The target is a helix-turn-helix domain-containing protein from Arcobacteraceae.

Target sequence: MNVNFECLEKIPEIYNLLLLLQNEVKNKIEKRWLTTEELSVYIGYSKESIKNFIKDDELILNYHYYKKDRKNIFDKNAIDKWIMQDSNKNNTNNNDFIVNKLLNIAA

Starting nanobody, numbered sequentially: QVQLVESGGALVQPGGSLRLSCAASGFTSDIYVMRWYRQAPGKEREWVAGIRSTDGSTSYEDSVEGRFTISRDDARNTVYLQMNSLKPEDTAVYYCTKREFYRESGGSETYWGQGTQVTVSS

Backbone model:
């Protein structure tokens, strides 16, 4: 059995790094479920913008968020995926009209 | 292969009624929003009404609320727009759209129909 003695000498350093990581995890609370106010801070949009995303069907009830005790509770995982998508394809404004017009040339 | 087909557009007198249909085929997601838009000559396309698959809720643009009703028939994969008390300003091409949401990717796609002409004239 080959043991790397260089790795054994690093055990005290690894232990200190693990203690630092443990403290970092304790100082961060990973939230799955966000209120509108928490979502606003998390993604950097105003609360008014978030209400408009709901109104415009960018964020869908029972998919991106849920109602609990008259509050909107957002699924952070669904929000992260929504943020990573091309917002032009999720926008219901004139972009859809322009794309359809271009596609009609191909037909 | 996905397809949206609108039908029911016609010429009607002011005060009349029409029912538009939008038949959807080839779609696979249970998370979707269907909407009606309209475009009058020389104007930008505007939203009219919407219905959501996840809770069945509906919404309407202010000028049509109380006159138009969006509904769906899941067995026929069809969405309807019942248009009552029609006015000349309702004259437009009406488009059906469907936006599907995909759980795994987090993405969505929007599909448009070809449109159906509604003309309200005395």
């Amino acid at each position: 059995m080959n043991v790397n003695f260089e790795c054994l000498e690093k055990i005290p350093e690894i232990y200190n790094l693990l203690l630092l990581l443990q403290n970092e995890v304790k100082n961060k609370i990973e939230k799955r479920w966000l209120t509108t106010e928490e979502l606003s801070v998390y993604i950097g949009y105003s609360k008014e913008s978030i209400k408009n995303f709901i109104k415009d069907d960018e964020l869908i009830l029972n998919y991106h968020y849920y109602k609990k005790d008259r509050k909107n509770i957002f699924d952070k995982n669904a929000i992260d995926k929504w943020i990573m998508q091309d917002s032009n394809k999720n926008n219901t404004n004139n972009n859809d009209f322009i794309v359809n017009k271009l596609l009609n040339i191909a037909a | 292969q996905v397809q949206l087909v609108e039908s029911g557009g016609a010429l009607v007198q002011p005060g009349g009624s029409l029912r538009l249909s939008c038949a959807a085929s080839g779609f696979t997601s249970d998370i979707y929003v269907m909407r009606w838009y309209r475009q009058a000559p020389g104007k930008e396309r505007e939203w009219v009404a919407g219905i959501r698959s996840t809770d069945g809720s509906t919404s309407y643009e202010d000028s049509v609320e109380g006159r138009f009703t969006i509904s769906r028939d899941d067995a026929r994969n069809t969405v309807y727009l019942q248009m009552n008390s029609l006015k000349p300003e309702d004259t437009a091409v009406y488009y059906c759209t469907k936006r599907e949401f995909y759980r795994e990717s987090g993405g969505s796609e929007t599909y448009w129909g070809q449109g159906t002409q509604v003309t309200v004239s005395s």

Every structure and outcome here reflects a computed prediction of the interface, not a laboratory measurement.

## Round 1: R103P + T110E

R103P + T110E left predicted binding about the same, so the starting design remained the baseline. In the binder's CDR3, proline kept position 103's backbone hydrogen bond to target K81 and added packing against target Y63, while binder Y102 lost its backbone hydrogen bond to Y63. Position 110 only grazed the target with either residue.

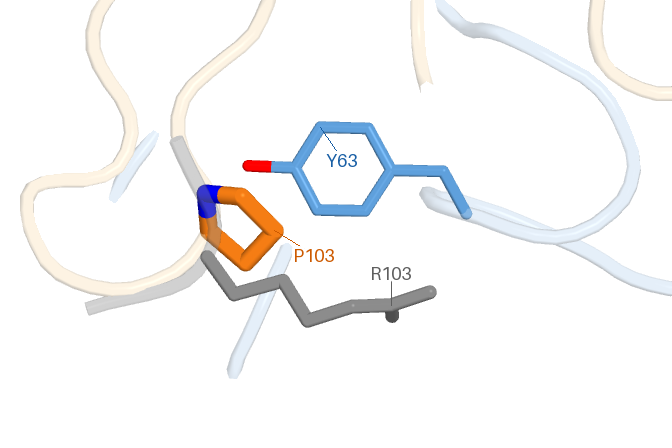
R103P beside target Y63, with the old side chain gray, the new one orange and the target residue blue. Throughout, dashed lines are the polar contacts of just the one model drawn; the text counts only contacts that most of the models share.

## Round 2: V33I + R35N

With V33I + R35N, predicted binding was far weaker. Both original CDR1 residues lay against target D57, and R35 formed a salt bridge with it. The variant had no reliable pose, so the lost charge and the added bulk at 33 both remained possible causes.

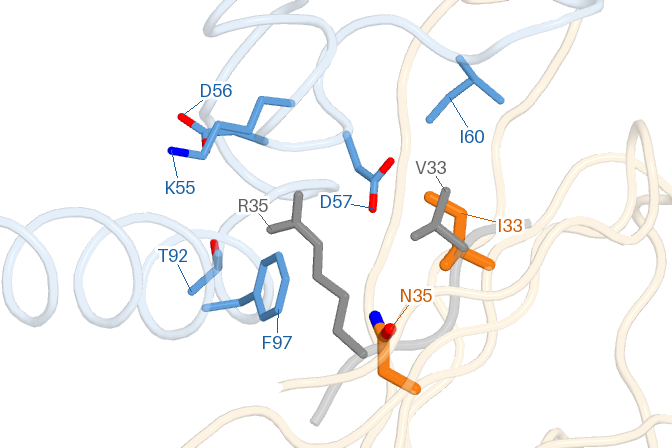
V33I + R35N with target K55, D56, D57 and I60.

## Round 3: T54V

T54V was expected to hurt. In CDR2, T54 rested against target I60, hydrogen-bonded to the backbone of target L61, and bonded through its own backbone to target N62. Valine has a similar shape but no hydroxyl, suggesting that this group mattered, although the variant could not be placed with confidence.

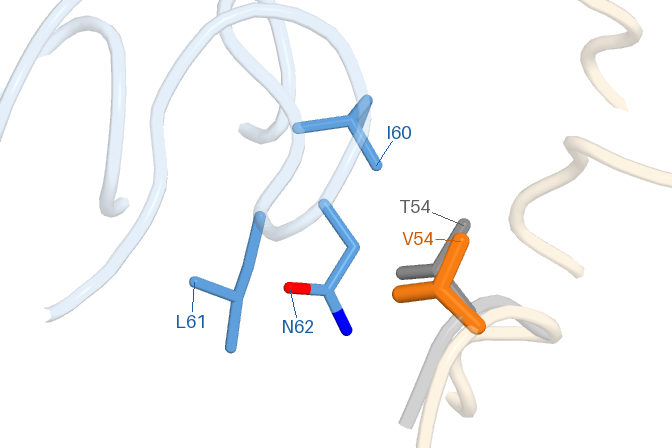
T54V laid onto the earlier pose, near target I60, L61 and N62.

## Round 4: D55W + F101R

The D55W + F101R variant was predicted to bind much worse. Binder D55 had touched target L61, while F101 in CDR3 nestled against target I60, Y63 and H64. A charged arginine may suit that largely nonpolar patch poorly, but no dependable pose emerged, and the two effects could not be separated.

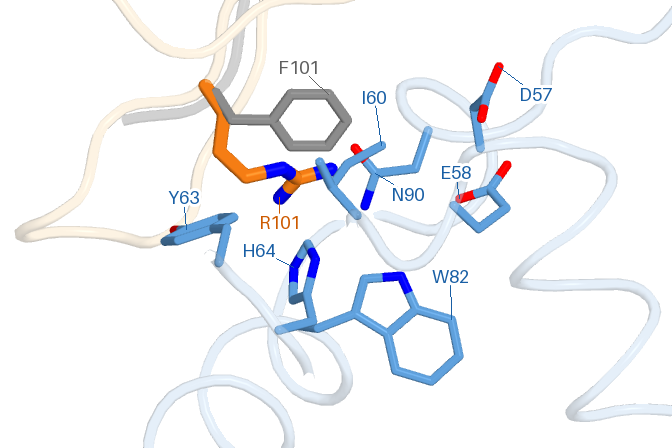
F101R laid onto the earlier pose, near target I60, Y63 and H64.

## Round 5: F101L

F101L made predicted binding far weaker. Leucine preserved hydrophobic character but removed the ring that had met target I60, Y63 and H64. Its placement was uncertain, yet the result suggested that hydrophobicity alone was insufficient.

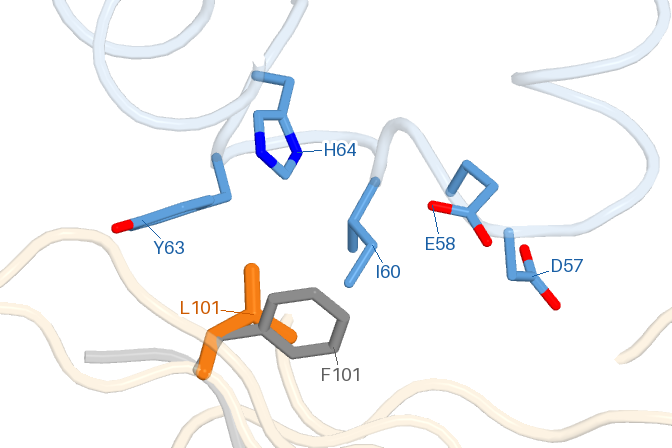
F101L with target D57, E58, I60, Y63 and H64.

## Round 6: F101V

F101V was predicted to bind more weakly than the baseline. Short, branched valine probably could not cover the patch that phenylalanine had. With its pose unresolved, contacts could not explain why it cost less than leucine.

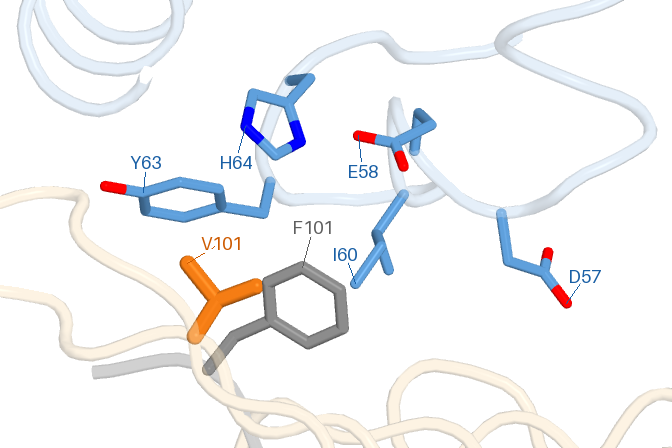
F101V with target D57, E58, I60, Y63 and H64.

## Round 7: R35K + F101Y

R35K + F101Y was predicted to bind much more tightly and became the baseline. K35 kept the salt bridge to target D57, though not arginine's packing. Y101 retained contact with target I60 and Y63, gave up H64 and added a hydrogen bond to the D57 backbone. Binder R99 also gained a bond to that backbone, and binder R103 settled against Y63. The new hydroxyl offered a plausible explanation, but neither substitution was tested alone.

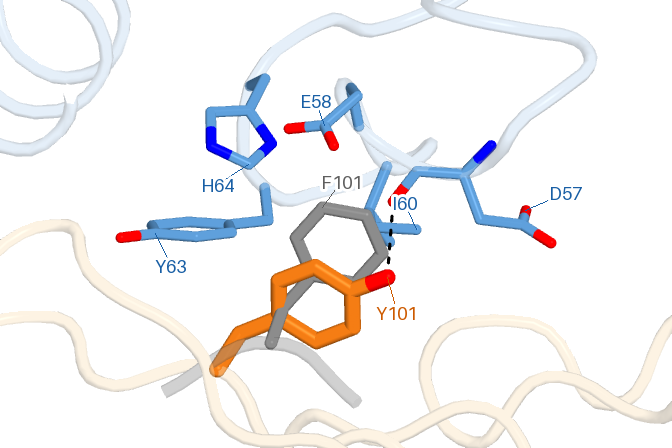
F101Y with target D57, E58, I60, Y63 and H64.

## Round 8: V33L

V33L was expected to hurt badly. Valine had sat against target D57, whereas the leucine variant found no convincing pose. Both variants that enlarged position 33 fared poorly, suggesting limited room there.

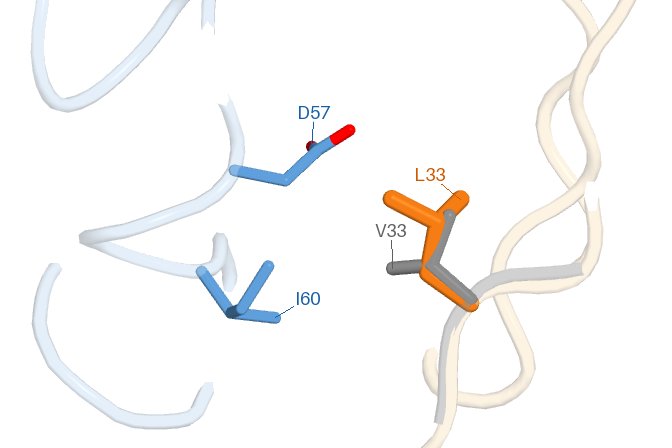
V33L laid onto the earlier pose, beside target D57 and I60.

## Round 9: T54V + G56D

For T54V + G56D, predicted binding was much weaker. The binder shifted, and position 54 exchanged its hydrogen bonds and its contact with target I60 for packing against target L61, which binder D55 no longer touched. Binder position 56 made no lasting contact before or after, so any effect there may have involved loop shape or charge.

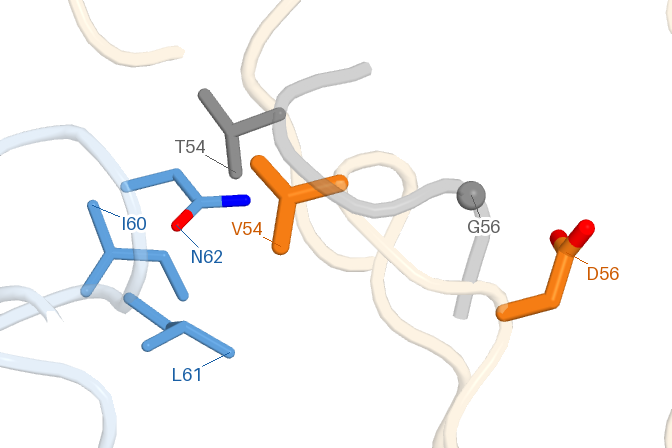
T54V + G56D near target I60, L61 and N62.

## Round 10: R52N + G107T

R52N + G107T was predicted to bind far worse. In CDR2, position 52 lost its salt bridge to target D57 and lay against target I60 instead, while T107 in CDR3 made fuller contact with target Q85. The pose moved, and binder T54 lost its I60 packing and its bond to target N62. Releasing D57 was a plausible cause, though not an isolated one.

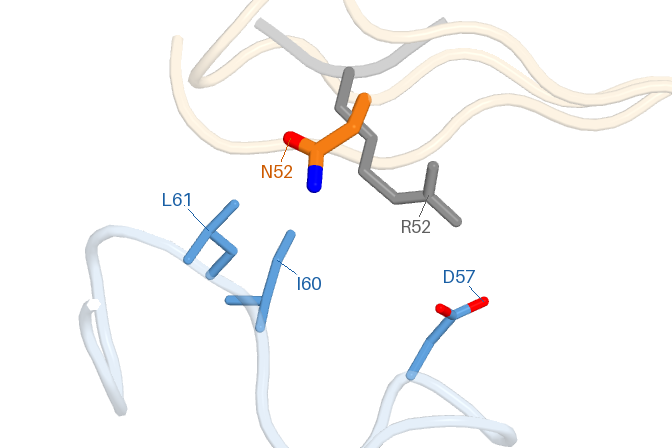
R52N with target D57, I60 and L61.

## Round 11: T54V

T54V, now on the baseline carrying K35 and Y101, weakened predicted binding. Valine touched target L61 and N62 but made neither of threonine's hydrogen bonds, and a new bond from binder R103 to the N62 backbone did not compensate. The larger loss in round 9 implied that G56D had added harm there.

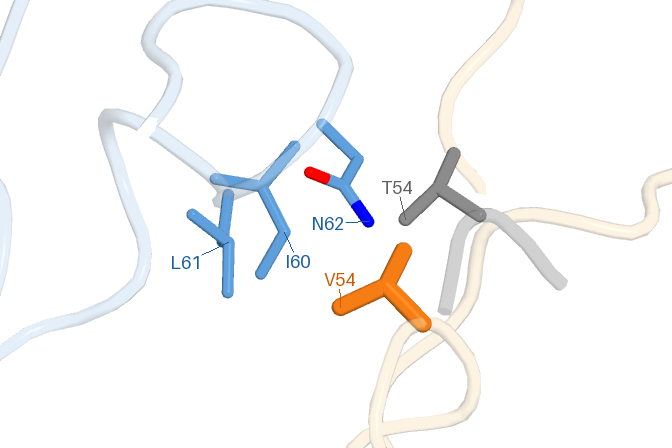
T54V beside target I60, L61 and N62.

## Round 12: Y101W + R103Y

Y101W + R103Y was expected to hurt. W101 contacted target I60, Y63 and H64 but lost the bond to the target's D57 backbone. Y103 stayed against Y63 and bonded to the target's N62 backbone, while the link to target K81 disappeared. In the shifted pose, binder T54 also lost its hydrogen bonds, showing how CDR3 changes could disturb CDR2.

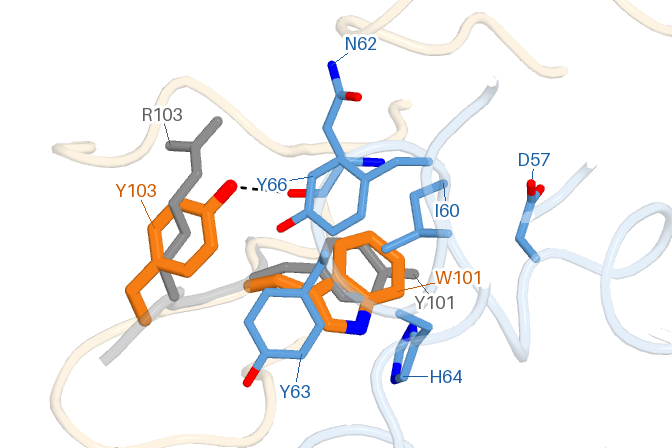
Y101W + R103Y near target D57, I60, N62 and Y63, with the old binder laid onto the new pose.

## Round 13: R103W

With R103W, the design was predicted to bind more weakly. Tryptophan kept the backbone bond to target K81, added one to target Y63, and extended its packing from Y63 to target A78 and K81. These richer contacts did not explain the loss, though the accompanying pose shift may have reflected an awkward fit.

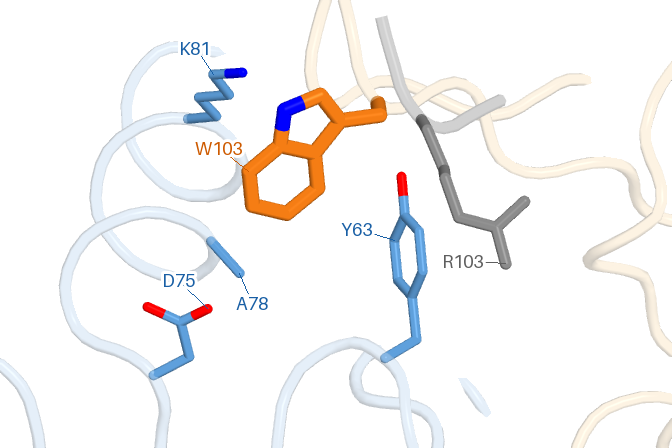
R103W with target Y63, D75, A78 and K81.

## Round 14: R52Y

R52Y made predicted binding stronger and joined the baseline. Tyrosine replaced the salt bridge to target D57 with a hydrogen bond and lay against both D57 and target I60. The pose adjusted, and binder V33 and D55 lost their packing. Pairing a polar contact with a broad ring apparently served this site better than charge did.

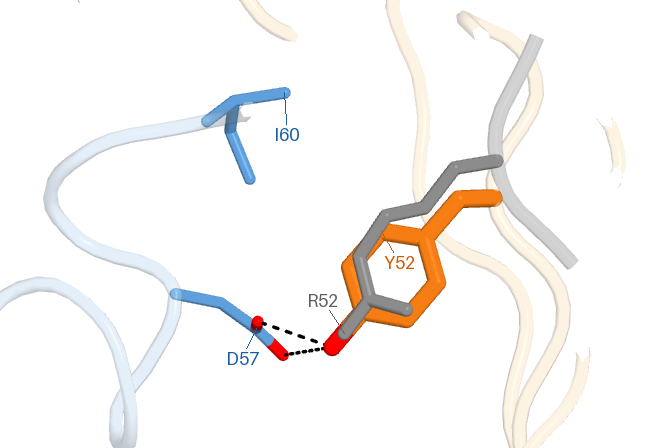
R52Y beside target D57 and I60.

## Round 15: R99N

R99N was predicted to bind far more weakly. This CDR3 arginine had formed a salt bridge with target E58 and hydrogen bonds to the backbone of target D56 and D57. Asparagine, shorter and neutral, merely brushed D57. A salt bridge gained between binder E109 and target K89 did not offset the loss.

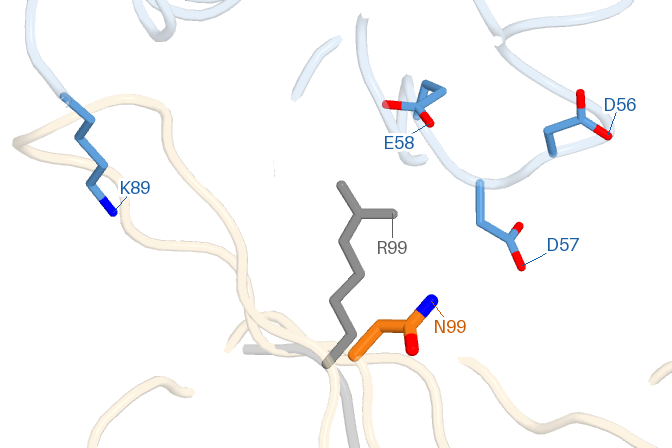
R99N with target D56, D57, E58 and K89.

## Round 16: Y101W

Y101W alone was expected to hurt greatly. Tryptophan lay against target D57, I60 and Y63 but lacked tyrosine's hydrogen bond to the D57 backbone. As the pose changed, binder Y52 lost contact with I60 and binder R103 with Y63. The larger ring probably fitted poorly.

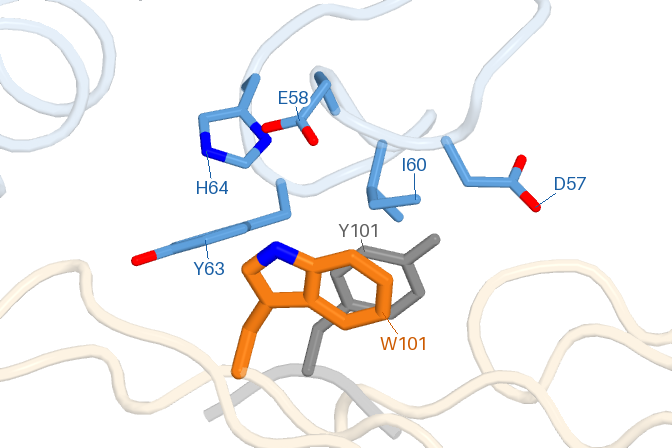
Y101W with target D57, E58, I60, Y63 and H64.

## Round 17: R103A + S105L

After R103A + S105L, predicted binding was much weaker. A103 preserved the contacts with target Y63 and K81. Position 105, which had only skimmed target K81 and Q85, now bonded through its backbone to target N88 and touched target F97 and N100. The binder moved, but the contacts gave no clear reason for the loss.

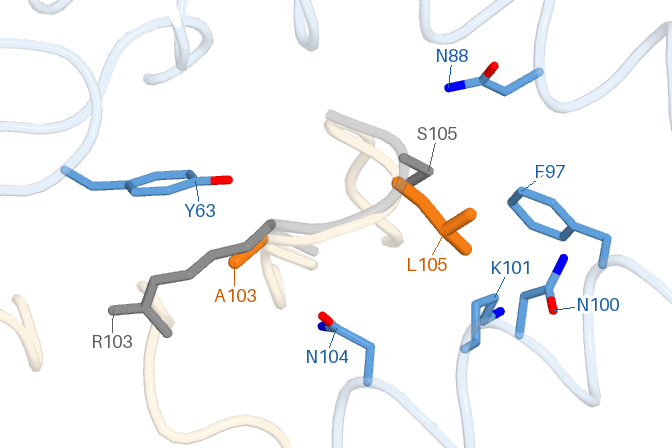
R103A + S105L near target Y63, N88, F97 and N100, with the old binder laid onto the new pose.

## What the predictions favor

The best design carried R35K + R52Y + F101Y. It was predicted to bind far better than the start, with moderate confidence in its modelled interface.

Final sequence: QVQLVESGGALVQPGGSLRLSCAASGFTSDIYVMKWYRQAPGKEREWVAGIYSTDGSTSYEDSVEGRFTISRDDARNTVYLQMNSLKPEDTAVYYCTKREYYRESGGSETYWGQGTQVTVSS

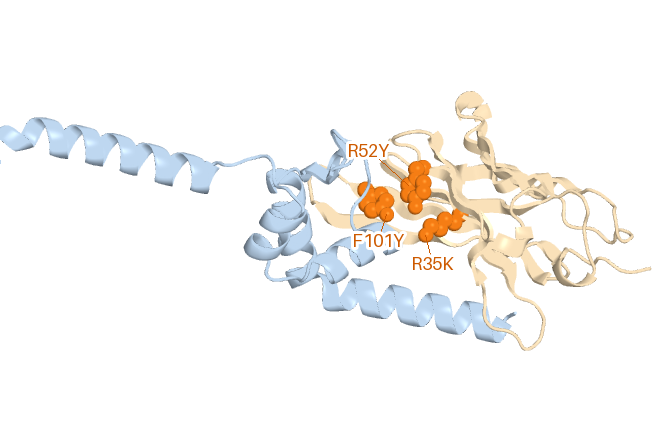
The final complex, with the target pale blue, the binder pale orange and side chains differing from the start as orange spheres.

The predictions favor a binder that combines polar contacts to target D56, D57 and E58 with packing against target I60 and Y63. On the binder, that means positive side chains at 35 and 99, with lysine facing D57 and arginine reaching E58. Tyrosines at 52 and 101 supply both rings and hydrogen bonds, while threonine at 54 offers a small hydroxyl-bearing side chain to the target's L61 backbone. Binder I31, Y102 and R103 complete the contacts around Y63.

The predictions argue against enlarging binder V33, removing the T54 hydroxyl or putting a short neutral residue at 99. They also disfavor aliphatic residues or tryptophan at 101 and bulky aromatics at 103. Extra contacts at the edge are not expected to make up for a disturbed fit on this central stretch of the target.